# Side-chain preferences of a nanobody against a ubiquitin-like domain

A site that mixes charged side chains, exposed backbone and small nonpolar patches poses a chemical problem: a binder must displace water from the surface while replacing the hydrogen bonds that water provided. Here, nanobody variants were compared at such a site on a ubiquitin-like domain-containing protein from Saprolegniaceae. All structures and binding effects were inferred by computation, not observed experimentally.

Target sequence: MEKLQLAIPTTRDVPDEESKVDDARRLQEEDIDIVFELPDGSEVQEKFKKGQTIAVLKSYLSMEFDLPMESLKLLHRDTTLIDPYTITDYPDLEALDHVRLRVKQSRK

Starting nanobody: QLQLVESGGGLVQAGGSLRLSCTASGSTDHMGWFRQGPGKEREFVAYIVIGYGLIYYADSVKGRFTISRDNAKNTLYLQMNSLKSEDTAVYYCAAEGTGRYAIAVWGKGTRVTVSS

Co-folded model of the target and the binder:
Amino acid sequence: MEKLQLAIPTTRDVPDEESKVDDARRLQEEDIDIVFELPDGSEVQEKFKKGQTIAVLKSYLSMEFDLPMESLKLLHRDTTLIDPYTITDYPDLEALDHVRLRVKQSRK
Amino acid sequence: QLQLVESGGGLVQAGGSLRLSCTASGSTDHMGWFRQGPGKEREFVAYIVIGYGLIYYADSVKGRFTISRDNAKNTLYLQMNSLKSEDTAVYYCAAEGTGRYAIAVWGKGTRVTVSS
Repeated sequence: MEKLQLAIPTTRDVPDEESKVDDARRLQEEDIDIVFELPDGSEVQEKFKKGQTIAVLKSYLSMEFDLPMESLKLLHRDTTLIDPYTITDYPDLEALDHVRLRVKQSRK
Repeated sequence: QLQLVESGGGLVQAGGSLRLSCTASGSTDHMGWFRQGPGKEREFVAYIVIGYGLIYYADSVKGRFTISRDNAKNTLYLQMNSLKSEDTAVYYCAAEGTGRYAIAVWGKGTRVTVSS
């Protein structure tokens, strides 16, 4: 992960602070279609907002498939996605309209 | 819209303790703390997934910081013990509301300065 984006505006580009805030908000409101590769080999597709956290994605899977949330890991290309971060916090995901994520389940 | 109000920041000597608070204006499913030190990228500190009772800590704070929540007051706490100069940062509360498409919102931050 190159750099985490804050939901709070940065002060580095002073003249266009309001424009950067608007851009961050627009990105967070963008949709992303996610295909989850489940541990059993099946797939499910669902739409999320890019401003939603990985925890929300895992909560969705936990509720929809009756999987213990604490046992789930989400991966993009071998990078484990971390619950507190949003999709926009991952540069490789931020630019995508759709993405494939692997779901792994630990046995404890 | 969901609003977050942080408090409890200040100046403290190394080895000291400080407790941060964050009150949410409404129901939340997830709450946590991030921080950004001078010239550094924002980093995760501690996080609660409320419905599941899951708590996470960054490795740099494990054993020194404790996150907790008062569900009745929608208030999140961060107890910071054994503070070090590298803990100097603006600490931000973050939370997600309960809507299916609710996005994360952030507080204004509270500054913590650890002096030697």

Each round mutated the parent, meaning the best design so far, which was replaced only when predicted affinity rose. Numbering is sequential along each chain and follows no antibody scheme.

## The binding loops at the target's strand and neighbouring surface

Round 1 made Y101S in the binder's third binding loop, CDR3, where tyrosine lay against target K49. Predicted affinity fell. The complex could not be modelled reliably, so lost packing against the lysine is only a possible explanation.

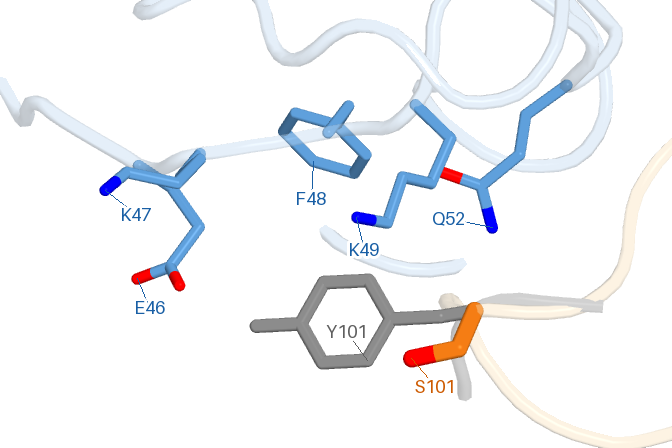
Y101S near target K49, with the old side chain gray, the new one orange and target residues blue. These views use one predicted model apiece and draw its polar contacts as dashes; the description keeps to bonds found in a majority of the models.

Round 2 introduced A104R in CDR3, where alanine shared a backbone hydrogen bond with target G51. Predicted affinity rose, and the mutation was carried forward. Arginine kept that bond, packed against target T86 and added hydrogen bonds to Q28 and the P84 backbone. Its reach probably outweighed the hydrogen bonds that binder F44 and E96 lost as the nanobody shifted.

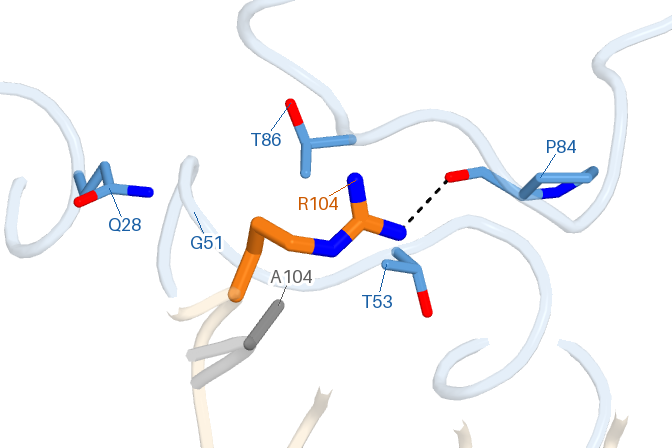
A104R with target Q28, G51, P84 and T86.

Round 3 tested Y52V in CDR2, replacing a ring that rested on target S62 and M69. Predicted affinity was essentially unchanged, and the parent stayed. Valine only grazed target E70, suggesting that the ring contributed little in this parent or that a new contact between binder R104 and target T53 compensated.

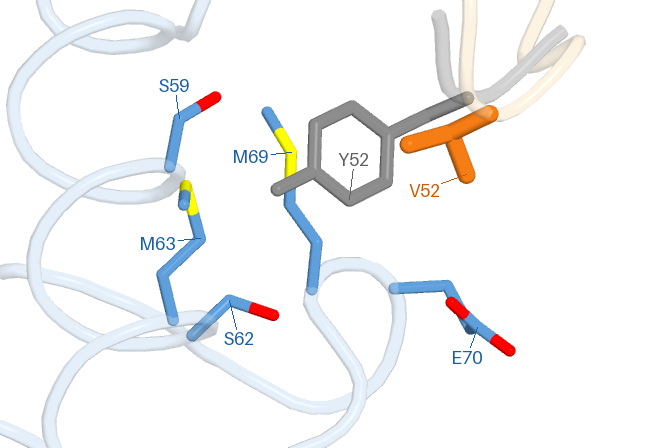
Y52V beside target S62, M69 and E70.

In round 4, R100D replaced a CDR3 arginine that formed a salt bridge with target E46, packed against F48 and hydrogen-bonded to Q52 and the K47 backbone. Predicted affinity dropped. Aspartate made no lasting contact, and the binder moved. A short acidic side chain probably could not reach the strand and may have been repelled by E46.

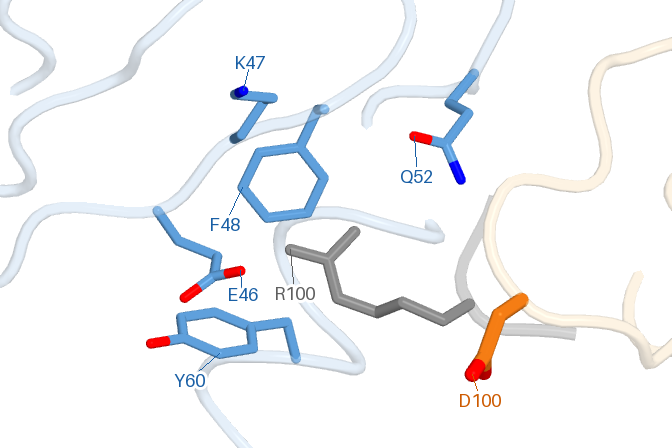
R100D with target E46, K47, F48 and Q52.

## The helix face and the loop around target P84

Round 5 placed D29F in CDR1, where aspartate had no stable target partner. Predicted affinity rose, making this the parent. Phenylalanine covered V56 and S59 on the target helix, and the binder resettled, restoring the hydrogen bonds of its F44 and E96. Burial of nonpolar helix surface was a likely contributor.

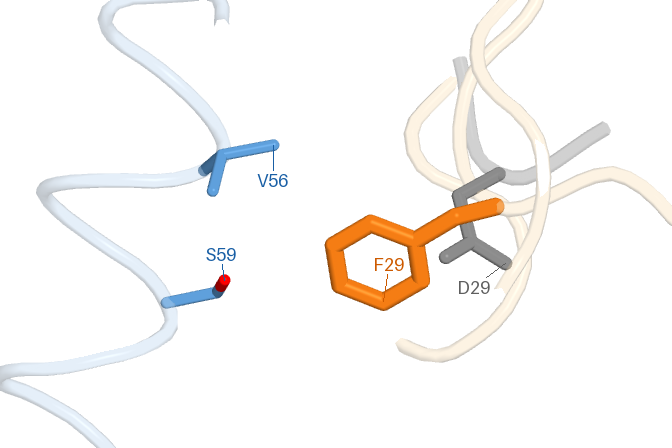
D29F beside target V56 and S59.

Round 6 examined R104M. By then, arginine lay against target T53 and T86, hydrogen-bonded to G51, P84 and T86, and formed a salt bridge with D89. The mutation lowered predicted affinity. Methionine preserved the packing and the G51 backbone bond, which implicated the missing polar contacts of arginine's charged tip.

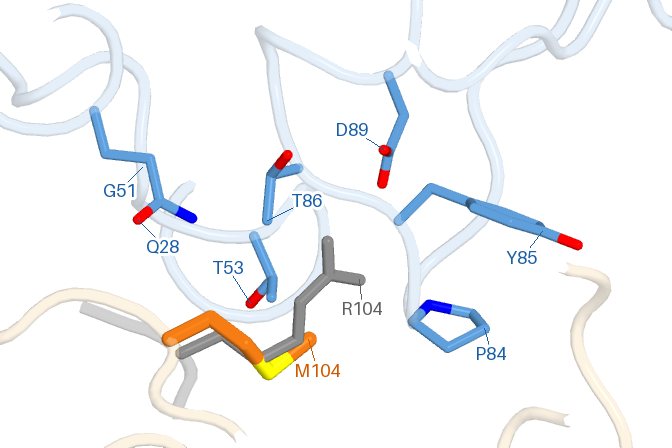
R104M among target G51, T53, P84, T86 and D89.

Round 7 combined F29Y/Y56F. Binder F29 had touched target V56 and S59, while binder Y56, just beyond CDR2, hydrogen-bonded to target D83. Predicted affinity fell. Y29 retained only the V56 contact, and F56 touched D83 without bonding to it. Adding one hydroxyl, removing the other, or both could have been responsible.

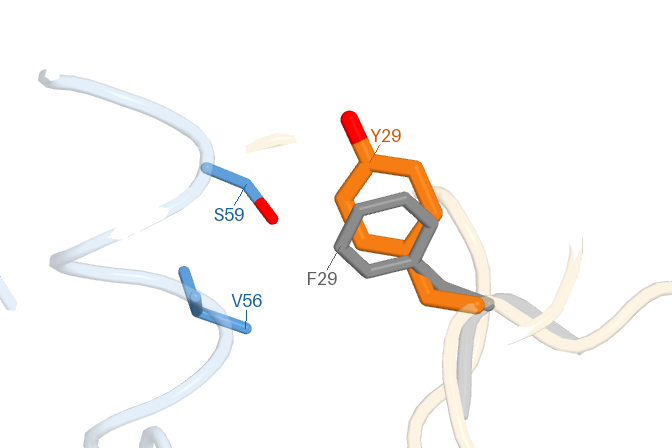
F29Y with target V56 and S59.

Round 8 made V49M at a CDR2 position touching target M69. Predicted affinity held about level, so valine was retained. Methionine additionally reached target A55, but binder H30 and L54 each lost a contact, perhaps cancelling the benefit.

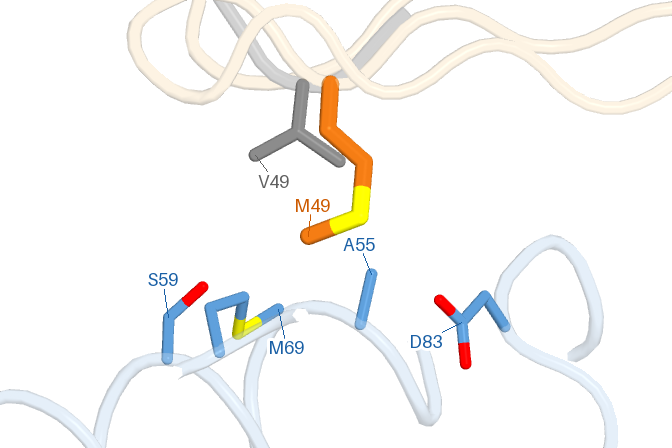
V49M near target A55 and M69.

Round 9 paired H30S/Y47W. In CDR1, H30 had hydrogen-bonded to target T53 and touched A55 and V56, while framework Y47 lay against target A55 and P84. Predicted affinity rose sharply, and both mutations were kept. Serine had no persistent contact and tryptophan rested on P84, while binder F29 gained target A55 and binder Y52 bonded to target S59. A smaller residue at position 30 may have let nearby rings settle, but the contacts did not explain so large a gain, and neither mutation was tested alone.

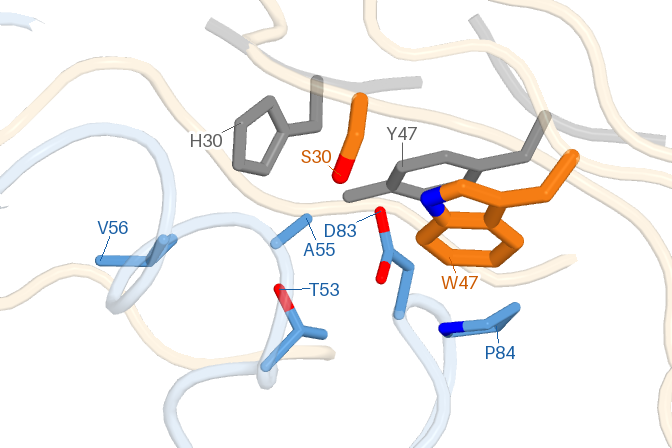
H30S/Y47W with target T53, A55, V56 and P84.

## Target T53 and the edges of the interface

Round 10 introduced E96I in CDR3, where glutamate hydrogen-bonded to both the side chain and backbone of target T53. Predicted affinity declined. Isoleucine packed against target Q52, T53 and V56, and the repositioned binder reached T11, D13 and V14. These additions apparently did not repay the loss of two hydrogen bonds.

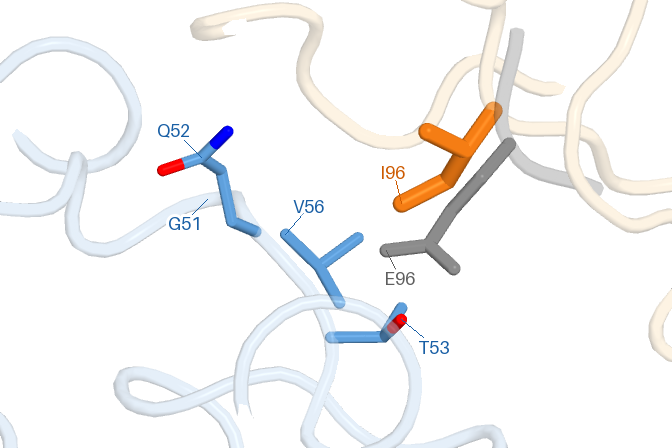
E96I beside target Q52, T53 and V56.

In round 11, L54A shortened a CDR2 side chain lying against target M69 and E70. A fall in predicted affinity followed. Alanine made no consistent contact, probably because it was too short to cover that patch, and neighbouring binder Y52 also lost packing against the helix.

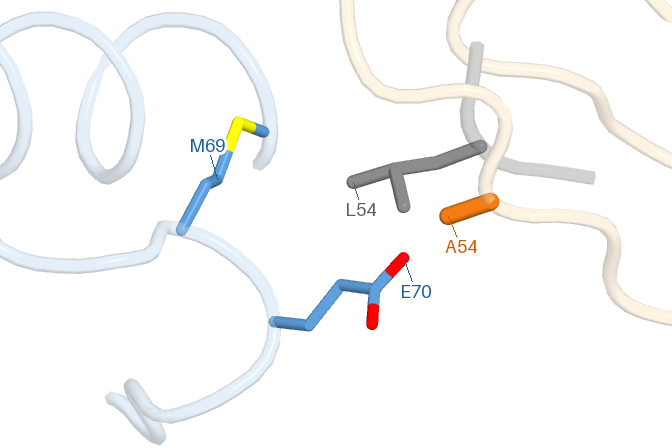
L54A with target M69 and E70.

Round 12 tested Y56W/R100S, altering the binder's partners for target D83 and for the strand at E46 to F48. Predicted affinity fell. Tryptophan touched D83 without a hydrogen bond, and serine did not engage the strand. Losing arginine was a plausible cause given round 4, although the two effects were not separated.

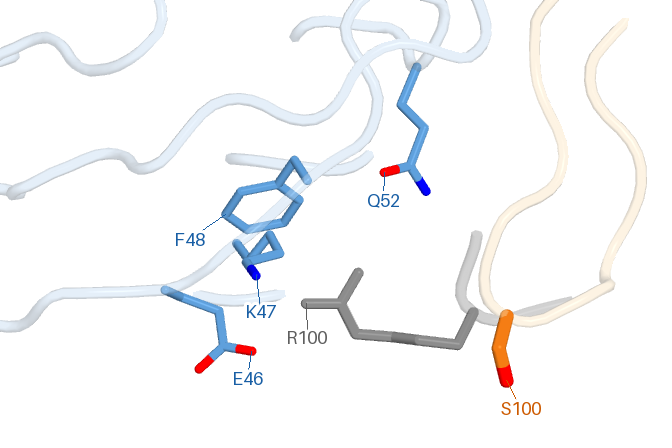
R100S near target E46, K47, F48 and Q52.

Round 13 combined Y52V/Y101I. Binder Y52 now bonded to target S59 and packed against S59, S62 and M69, while binder Y101 lay on target K49. Together, the mutations lowered predicted affinity. Valine lost those contacts, whereas isoleucine still met K49. The earlier neutrality of Y52V might implicate Y101I, but Y52 had since gained contacts, so either could have mattered.

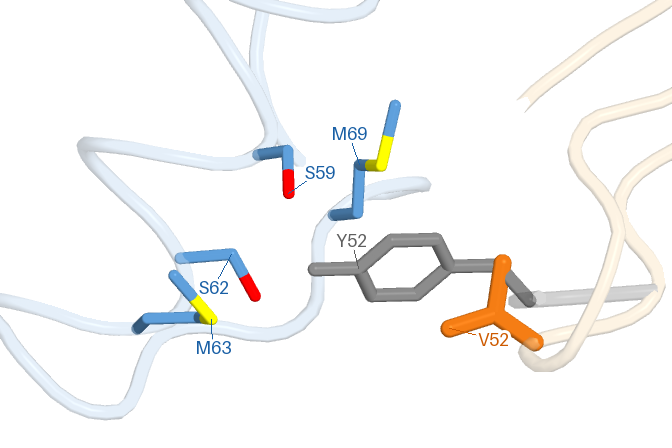
Y52V with target S59, S62 and M69.

## The surfaces around target T86 and V56

Round 14 made R104L, replacing the arginine that bonded to the target G51 and P84 backbones, touched T53 and T86, and paired with D89. Predicted affinity decreased. Leucine kept the packing and the G51 bond, and its backbone bonded to target Q28. As with methionine, the lost P84 and D89 interactions were the likely cost.

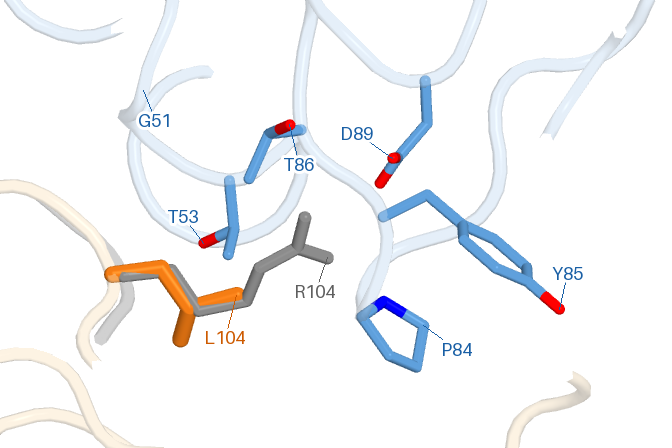
R104L among target T53, P84, T86 and D89.

Round 15 tried R104H, replacing the same arginine between target G51, P84 and D89. Predicted affinity fell steeply. Histidine made the same contacts as leucine, and the binder shifted. Being shorter and mostly uncharged, it probably could not replace arginine's tip, though the contacts did not explain the greater penalty.

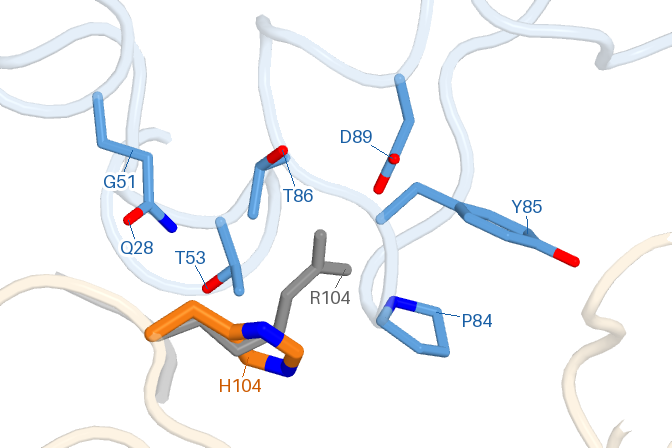
R104H with target Q28, G51, T86 and D89.

Round 16 introduced F29I, where the ring covered target A55, V56 and S59. Predicted affinity dropped. Isoleucine merely brushed V56, and binder Y52 lost its packing against target S62. A compact, branched side chain apparently could not span the helix face as the ring had.

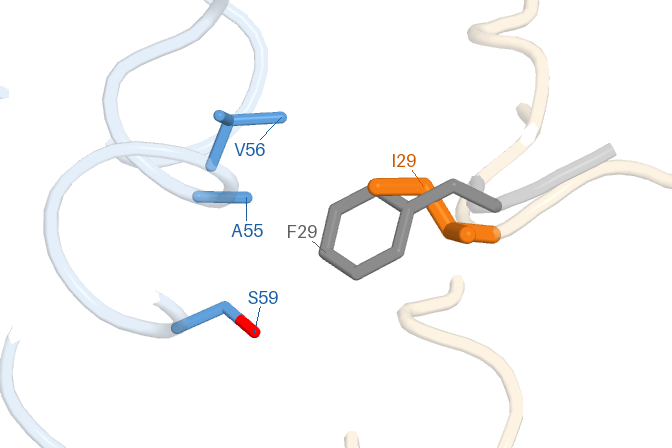
F29I beside target A55, V56 and S59.

## The whole interface

The best design was the round 9 variant, carrying D29F/H30S/Y47W/A104R. Its predicted affinity was far above that of the start, and its interface was modelled with confidence.

Final nanobody: QLQLVESGGGLVQAGGSLRLSCTASGSTFSMGWFRQGPGKEREFVAWIVIGYGLIYYADSVKGRFTISRDNAKNTLYLQMNSLKSEDTAVYYCAAEGTGRYAIRVWGKGTRVTVSS

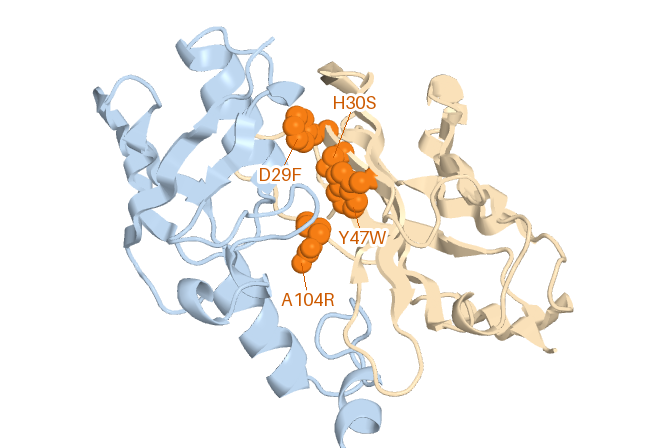
The final complex, with the target pale blue, the binder pale orange and side chains that differ from the start as orange spheres.

The predictions favored long, positive side chains at binder positions 100 and 104, where arginines paired with target E46 and D89 and also bonded to backbone. They favored glutamate at 96 as a hydrogen-bond partner for target T53, phenylalanine at 29 over the helix, and leucine at 54 against target M69. Serine at 30 and tryptophan at 47 were favored as a pair. Binder F34 and F44 covered target P84 and Y85 but were never varied.

Tyrosine remained preferred at binder positions 101 and 56, though the evidence came from an unreliable model and from paired mutations. Position 49 tolerated methionine, and position 52 tolerated valine in an early parent. The predictions disfavored reversing the charge at 100, trading the polar contacts at 96 or 104 for nonpolar packing, shortening the side chains at 29 or 54, and especially placing histidine at 104.